The nanobody covers a hydrophobic pocket and the surrounding loops on a bacterial peptidyl-prolyl cis-trans isomerase, an enzyme that speeds rotation about the peptide bond preceding proline. All structures and outcomes here come from a structure prediction model, with no binding measurements behind them.

Target sequence: MITLQTTFGDIKLELDFEKAPKTAANFKQYAEDGFYNGTIFHRVIDGFMIQGGGMTEDMKEKDSRDPIENEADNGLANNTGTIAMARTMDPHSASAQFFINVKDNDFLNHTGKNTQGWGYCVFGKVVEGMDVVNKIKGVPTGNSGFHQDVPKEPVLINNVIVEG

Starting nanobody: QLQLVESGGGLVQAGGSLRLSCTASGFTYAMGWFRQGPGKEREFVASILVISGKTYYADSVKGRFTISRDNAKNTLYLQMNSLKSEDTAVYYCAADKPSEFSPGPDSYYWGKGTRVTVSS

This is the structural model for those sequences.
């Protein structure tokens, strides 16, 4: 169990170490290292997802460890309340940033090991605090420099609690 | 809309080199190269984050290809060395529309492509 303590309350996550072992271990290690403390949900799109874990409130990216293998071919779907890894154009470029789906996002699911089909690796789900996620998804957003969909008031991850 | 114009493709002998260029008509968060070989699906080759300069490479091209960007000219480069027959493909420039990091609907802006043929 991992709990994100945010400005809007606690989000409790259950990670899937069986279907996404490298991804779940990577996320747990960032949490244990205190990496997520003081980061924000910097990209929030109501009806899609909330994304965070890589930027501080001044919109600067924290230095992360090397990327991990994409495990999106694990059969887990990007359904509402699941947590998945953000990444760049390289399907194997996830490191620290993650998102929580606030809708069933079938177009993010793995359909094949190719440009359009690699998808995004689900590695867990919200088990408590979906009401907190739903508050975050609805905050006012705007542009911050070149970044879009940025909450106008920072939504901080103040602390992350790792249990067990 | 953002436009991407590739150049630099051509015919080259195995072991040779080519340099691809792609000029973007405006700002973007990430740029990259994809390729589609005969009978294959489009695959990732290399990318660069515009702000941080961080680069990513497919395993098949690591050590042989180098991606870089001239920020002043909004121009992306792919230096391809030690070319092999399996590098034969149409190479596409891509730009990520919404942000440096996905997820998104992945509506990349795409160039028309430039053909690279590596003869043995």
């Amino acid at each position: 169990m991992i709990t994100l303590q945010t400005t809007f309350g606690d989000i409790k996550l259950e990670l899937d170490f069986e279907k996404a072992p490298k991804t779940a271990a990577n996320f747990k290690q960032y949490a244990e290292d205190g990496f997520y403390n003081g980061t924000i949900f910097h990209r929030v799109i109501d009806g899609f997802m909330i994304q965070g874990g890589g930027m501080t409130e001044d919109m600067k990216e924290k230095d992360s460890r090397d990327p991990i293998e994409n495990e999106a071919d694990n059969g887990l779907a990007n359904n509402t309340g699941t947590i998945a890894m953000a990444r760049t154009m390289d399907p194997h470029s996830a490191s620290a940033q993650f998102f929580i789906n606030v809708k069933d996002n079938d177009f993010l699911n793995h359909t094949g090991k190719n440009t359009q089909g690699w998808g995004y690796c689900v590695f867990g789900k919200v088990v408590e605090g979906m009401d907190v996620v739903n508050k975050i998804k609805g905050v006012p957003t705007g542009n911050s420099g070149f970044h879009q969909d940025v909450p106008k008031e920072p939504v901080l991850i103040n602390n992350v609690i790792v249990e067990g | 809309q953002l436009q991407l114009v590739e150049s630099g493709g051509g015919l080259v002998q195995a072991g040779g080199s080519l340099r691809l260029s792609c000029t973007a008509s405006g700002f973007t968060y990430a740029m990259g190269w994809f390729r589609q070989g005969p009978g294959k699906e489009r695959e990732f080759v290399a990318s660069i984050l515009v702000i941080s300069g961080k680069t990513y490479y497919a395993d098949s091209v690591k050590g042989r290809f180098t991606i870089s960007r001239d920020n002043a000219k909004n121009t992306l480069y792919l230096q391809m060395n030690s070319l092999k027959s399996e590098d034969t493909a149409v190479y596409y420039c891509a730009a990520d529309k919404p942000s440096e990091f996905s997820p998104g609907p992945d509506s990349y802006y795409w160039g028309k492509g430039t053909r690279v043929t590596v003869s043995s």

Residues are numbered sequentially along each chain, not by an antibody scheme. Each trial edits the incumbent, the best design so far, and is compared with it.

## Trial 1: P103Q

Binder P103 sits in the pocket formed by target F48, M49, F99, L108 and Y120, and its backbone hydrogen-bonds to target R43. With glutamine here, the design ranks worse. The variant has no reliable placement, so its contacts are unknown; a polar amide may be a poor match for this greasy pocket.

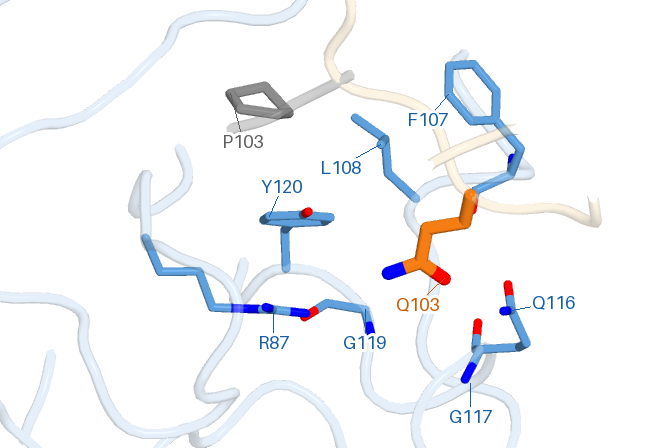
P103Q laid onto the incumbent's pose, with the old side chain gray, the new one orange, and target residues including F107, L108 and Y120 blue. These views use one predicted model apiece and draw its polar contacts as dashes; the text follows the consensus of the predictions, so the two can differ.

## Trial 2: F101Y

Binder F101, in CDR3, rests against target A86, R87, T88 and Q97. The calculation strongly favors tyrosine, and F101Y is carried forward. Y101 keeps most of that packing, hydrogen-bonds to target E61 and bonds through its backbone to target Q51. Binder K54 also gains a salt bridge to E61. The hydroxyl probably ties the ring to a polar partner that phenylalanine cannot use.

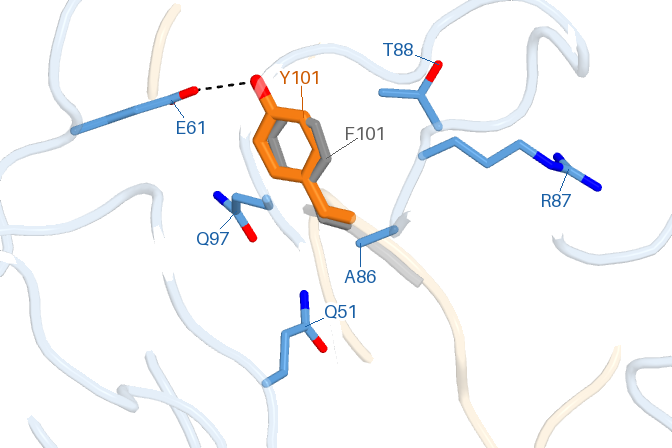
F101Y with target Q51, E61, R87, T88 and Q97.

## Trial 3: Y29R

In CDR1, binder Y29 lies against target F146 and hydrogen-bonds to its backbone. Arginine leaves the ranking about the same, and the incumbent stays. R29 preserves the hydrogen bond but leans on target Q148 instead of F146, apparently an even exchange.

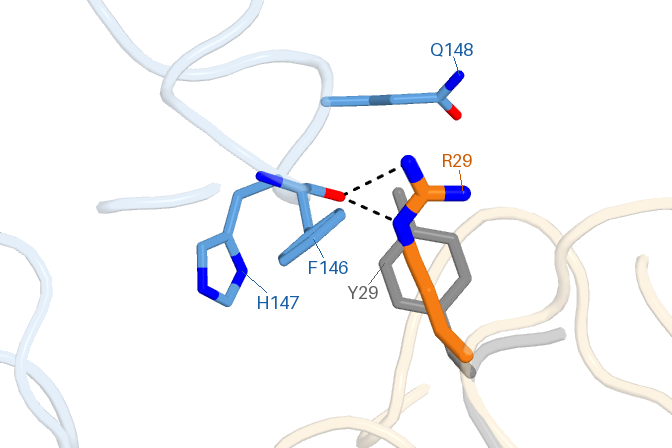
Y29R beside target F146, H147 and Q148.

## Trial 4: E100D

Binder E100 sits close to another negative charge, target E61. Shortening it to aspartate is strongly disfavored. The model no longer settles on a binding arrangement. Aspartate holds the same charge nearer the backbone, which might disturb CDR3, but the contacts do not explain the size of the loss.

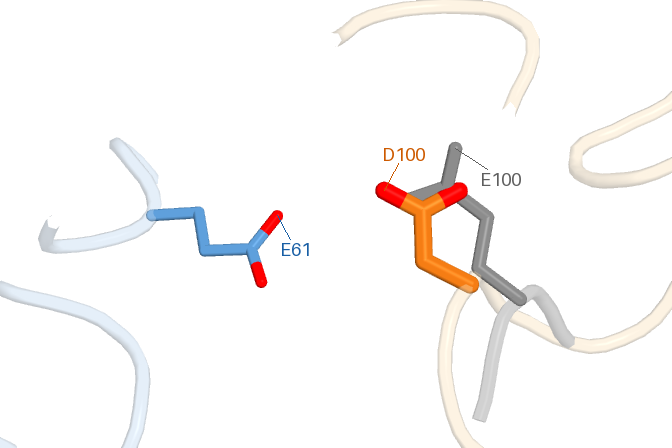
E100D near target E61.

## Trial 5: P103V

Valine replaces binder P103, which bonds to target R43 and fills the pocket, now touching target A86 as well. This variant ranks far worse. V103 still reaches most of the pocket but loses R43 and Y120. The bonds from binder K54 and Y101 to target E61 also disappear, despite new hydrogen bonds elsewhere. A branched residue in place of the proline ring may reshape the loop.

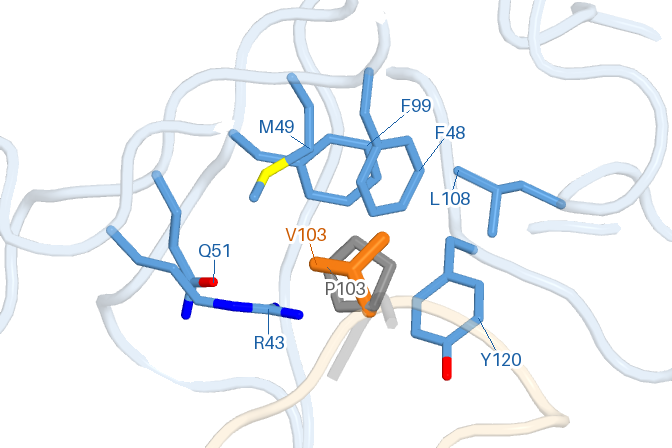
P103V among target R43, F48, M49, F99, L108 and Y120.

## Trial 6: K54Y

Binder K54, in CDR2, forms a salt bridge with target E61. Tyrosine is heavily disfavored by the calculation. No dependable complex emerges, plausibly because a bulky neutral ring cannot supply the positive charge that suits this acidic spot.

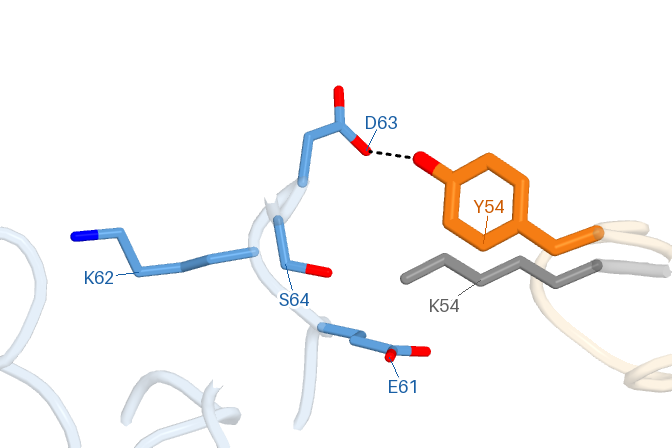
K54Y with target E61, K62, D63 and S64.

## Trial 7: A30L

Binder A30 only grazes target M89. Enlarging it to leucine ranks far worse. The nanobody's position becomes uncertain. Several binder residues already surround M89, so there is probably little room for a larger side chain.

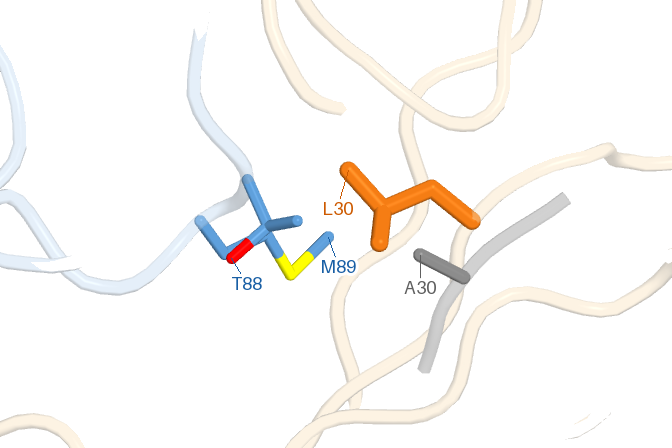
A30L next to target T88 and M89.

## Trial 8: Y101H

Binder Y101 hydrogen-bonds to target Q51 and E61 while lying against R87, T88 and Q97. The calculation strongly disfavors histidine. It yields no trustworthy pose; the smaller ring likely cannot both fill this site and reach E61.

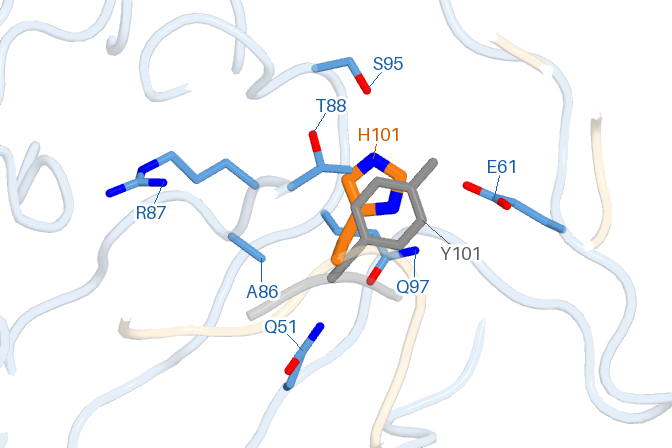
Y101H with target Q51, E61, R87, T88 and Q97.

## Trial 9: I51S

Binder I51 makes a nonpolar contact with target F146. The serine variant ranks worse. S51 merely brushes target H147, while binder L49 loses target T88 and binder K54 loses its salt bridge. Isoleucine's bulk may steady CDR2 as well as touch the target.

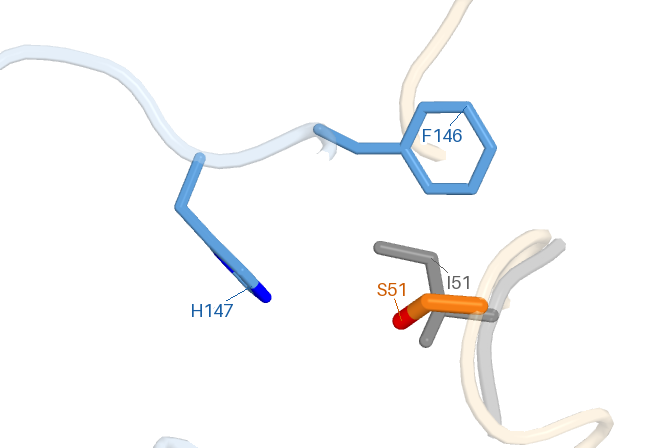
I51S beside target F146 and H147.

## Trial 10: A94I

Binder A94, at the base of CDR3, touches target M89. Isoleucine here ranks far worse. The model cannot place this variant with confidence. As at position 30, added bulk probably crowds the space that receives the methionine.

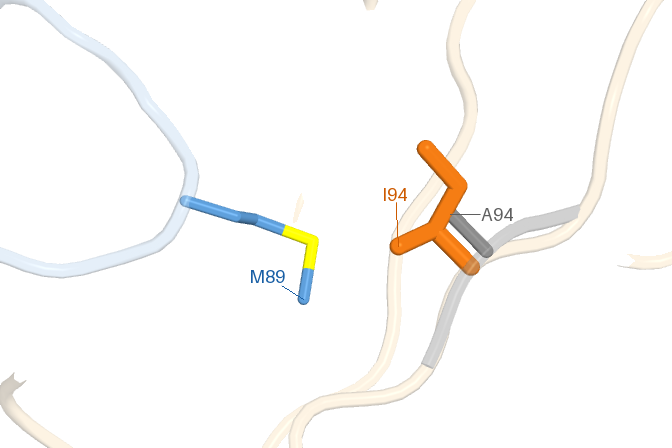
A94I next to target M89.

## Trial 11: Y29H

Histidine replaces binder Y29, which contacts target F146 and bonds to its backbone. The edit is strongly favored by the calculation and joins F101Y in the incumbent. H29 makes the same contacts as tyrosine, so they do not explain the gain. Since arginine is neutral in the ranking, one possibility is that a compact side chain makes this hydrogen bond more comfortably than either longer one.

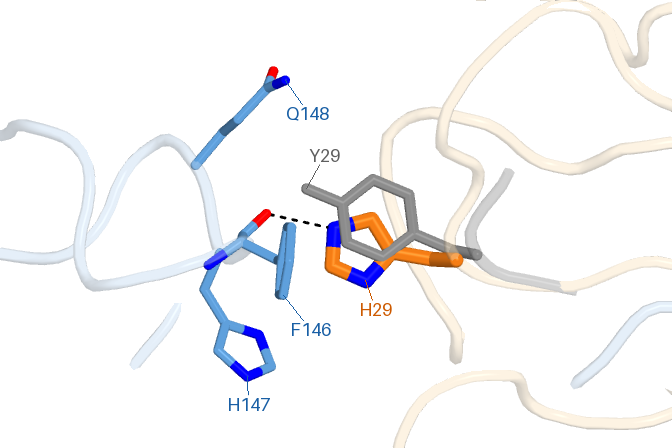
Y29H beside target F146, H147 and Q148.

## Trial 12: Y56E

Binder Y56 spreads across target P67, T88, D90 and S93. With glutamate, the design ranks far worse. E56 hydrogen-bonds to T88 but gives up the other packing and brings a negative charge near D90. Binder F44 and P105 also lose target P91 and F48, respectively. Repulsion and reduced coverage likely outweigh the new bond.

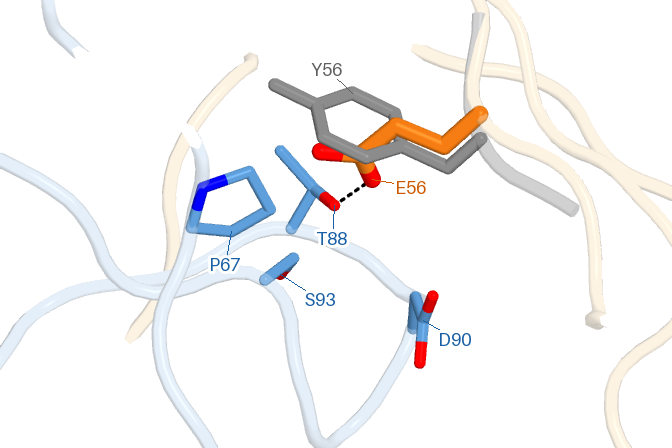
Y56E with target P67, T88, D90 and S93.

## Trial 13: P98D

Binder P98, in CDR3, makes only glancing contact with target Q148. Aspartate ranks better, and P98D is carried forward. D98 itself just skims target R43 and Q148, but the backbone of binder K97 now bonds to Q148. Binder H29 shifts its packing from F146 to Q148 and binder I51 gains target H147, while binder Y56 and P103 lose target D90 and M49, respectively. Removing proline may let the neighboring backbone settle against the target.

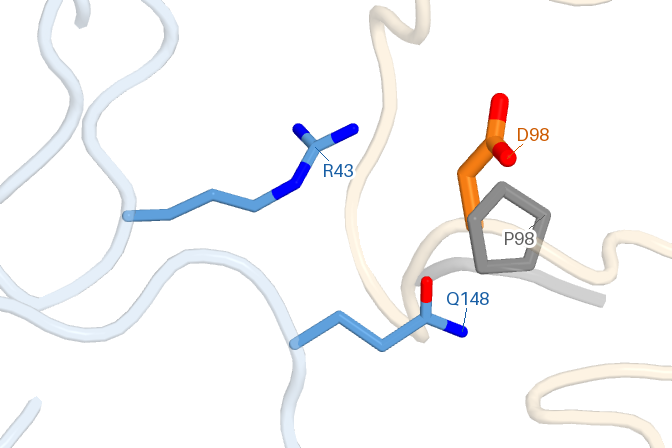
P98D near target R43 and Q148.

## Trial 14: P103M

Binder P103 now contacts target F48, A86, F99, L108 and Y120, with its backbone bonded to R43. Methionine ranks about level with it and is not adopted. M103 touches only R43 and F48, and the salt bridge from binder K54 is lost, while packing appears elsewhere on target M89, D90 and F146. The contacts do not readily explain the tie. A flexible nonpolar chain may permit adjustments that branched valine and polar glutamine do not.

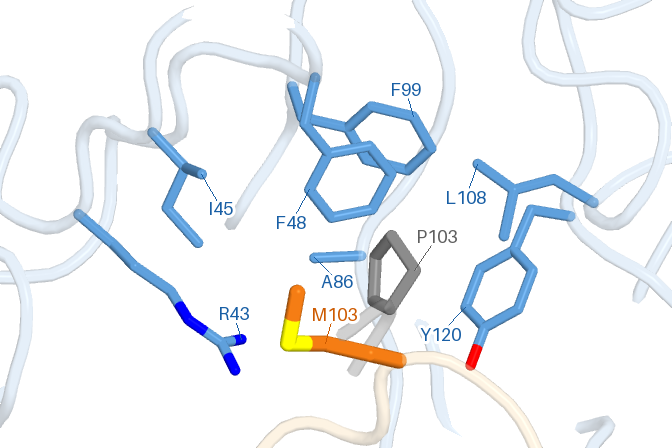
P103M among target R43, F48, F99, L108 and Y120.

## Trial 15: Y108I

Binder Y108 lies against target M89. The calculation disfavors isoleucine. I108 has no persistent contact with the target, and the hydrogen bonds from binder E41 to target N114 and from binder K97 to target Q148 are lost. The shorter side chain probably leaves M89 less well enclosed.

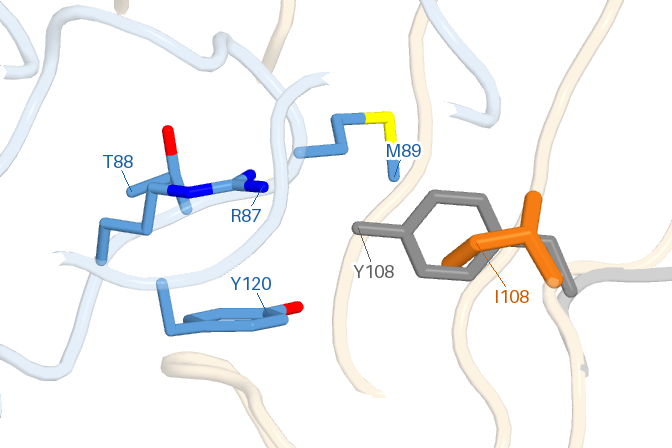
Y108I with target R87, T88, M89 and Y120.

## Trial 16: D98H

Binder D98 lightly touches target R43 and Q148. Histidine makes no clear difference to the ranking, so aspartate stays. H98 hydrogen-bonds to Q148 and binder Y56 regains target D90, but binder P105 loses target I45. The tie suggests that the earlier gain here owes more to removing proline than to adding negative charge.

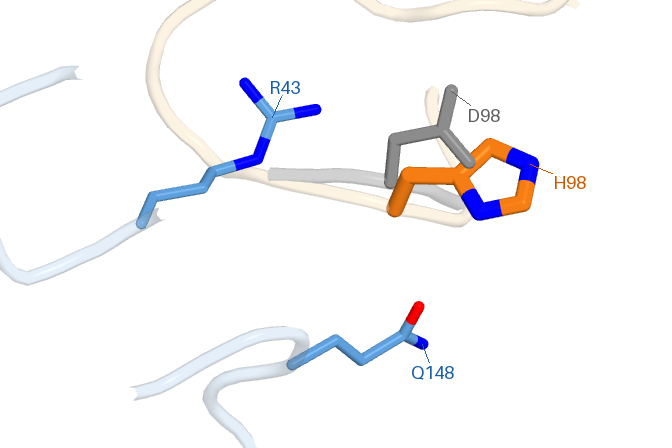
D98H near target R43 and Q148.

## The resulting design

The best design is Y29H+P98D+F101Y. It ranks far better than the start, and its interface is predicted with confidence.

Final nanobody: QLQLVESGGGLVQAGGSLRLSCTASGFTHAMGWFRQGPGKEREFVASILVISGKTYYADSVKGRFTISRDNAKNTLYLQMNSLKSEDTAVYYCAADKDSEYSPGPDSYYWGKGTRVTVSS

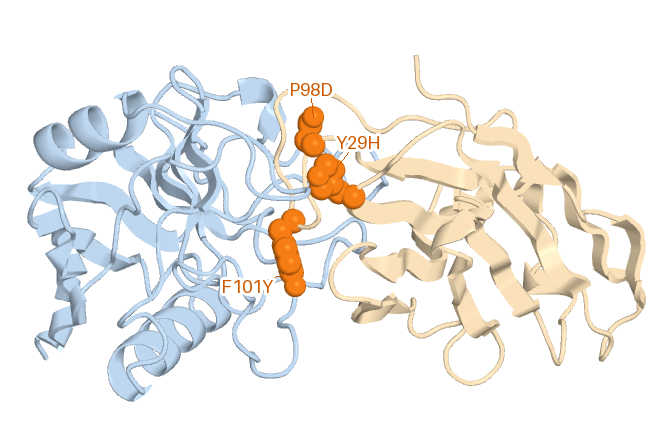
The final complex, with the target pale blue, the binder pale orange and the side chains changed by Y29H+P98D+F101Y as orange spheres.

## What this target wants

The predictions favor a CDR3 that fills the hydrophobic pocket and bonds to its rim. Binder position 101 does best with tyrosine, whose ring lies on target R87 and T88 and whose hydroxyl reaches E61, the acid that binder K54 also pairs with. Binder S102 bonds to target R87 and Y120, though it is untested. Proline suits position 103, with methionine a comparable alternative, whereas position 98 prefers aspartate or histidine to proline.

Around target M89, the calculation favors a binder cavity with small residues at 30 and 94 and an aromatic wall at 108. Along target F146 to Q148, it prefers histidine at binder position 29 and nonpolar bulk at 51. Tyrosine at binder position 56 covers target T88 and S93.

The binder edits predicted to do harm are those that crowd target M89, put an acid beside target D90, replace K54 with a neutral ring, or place valine or glutamine at 103. Shortening the side chains at 51, 101 and 108 is also disfavored, as is even the conservative change from glutamate to aspartate at 100.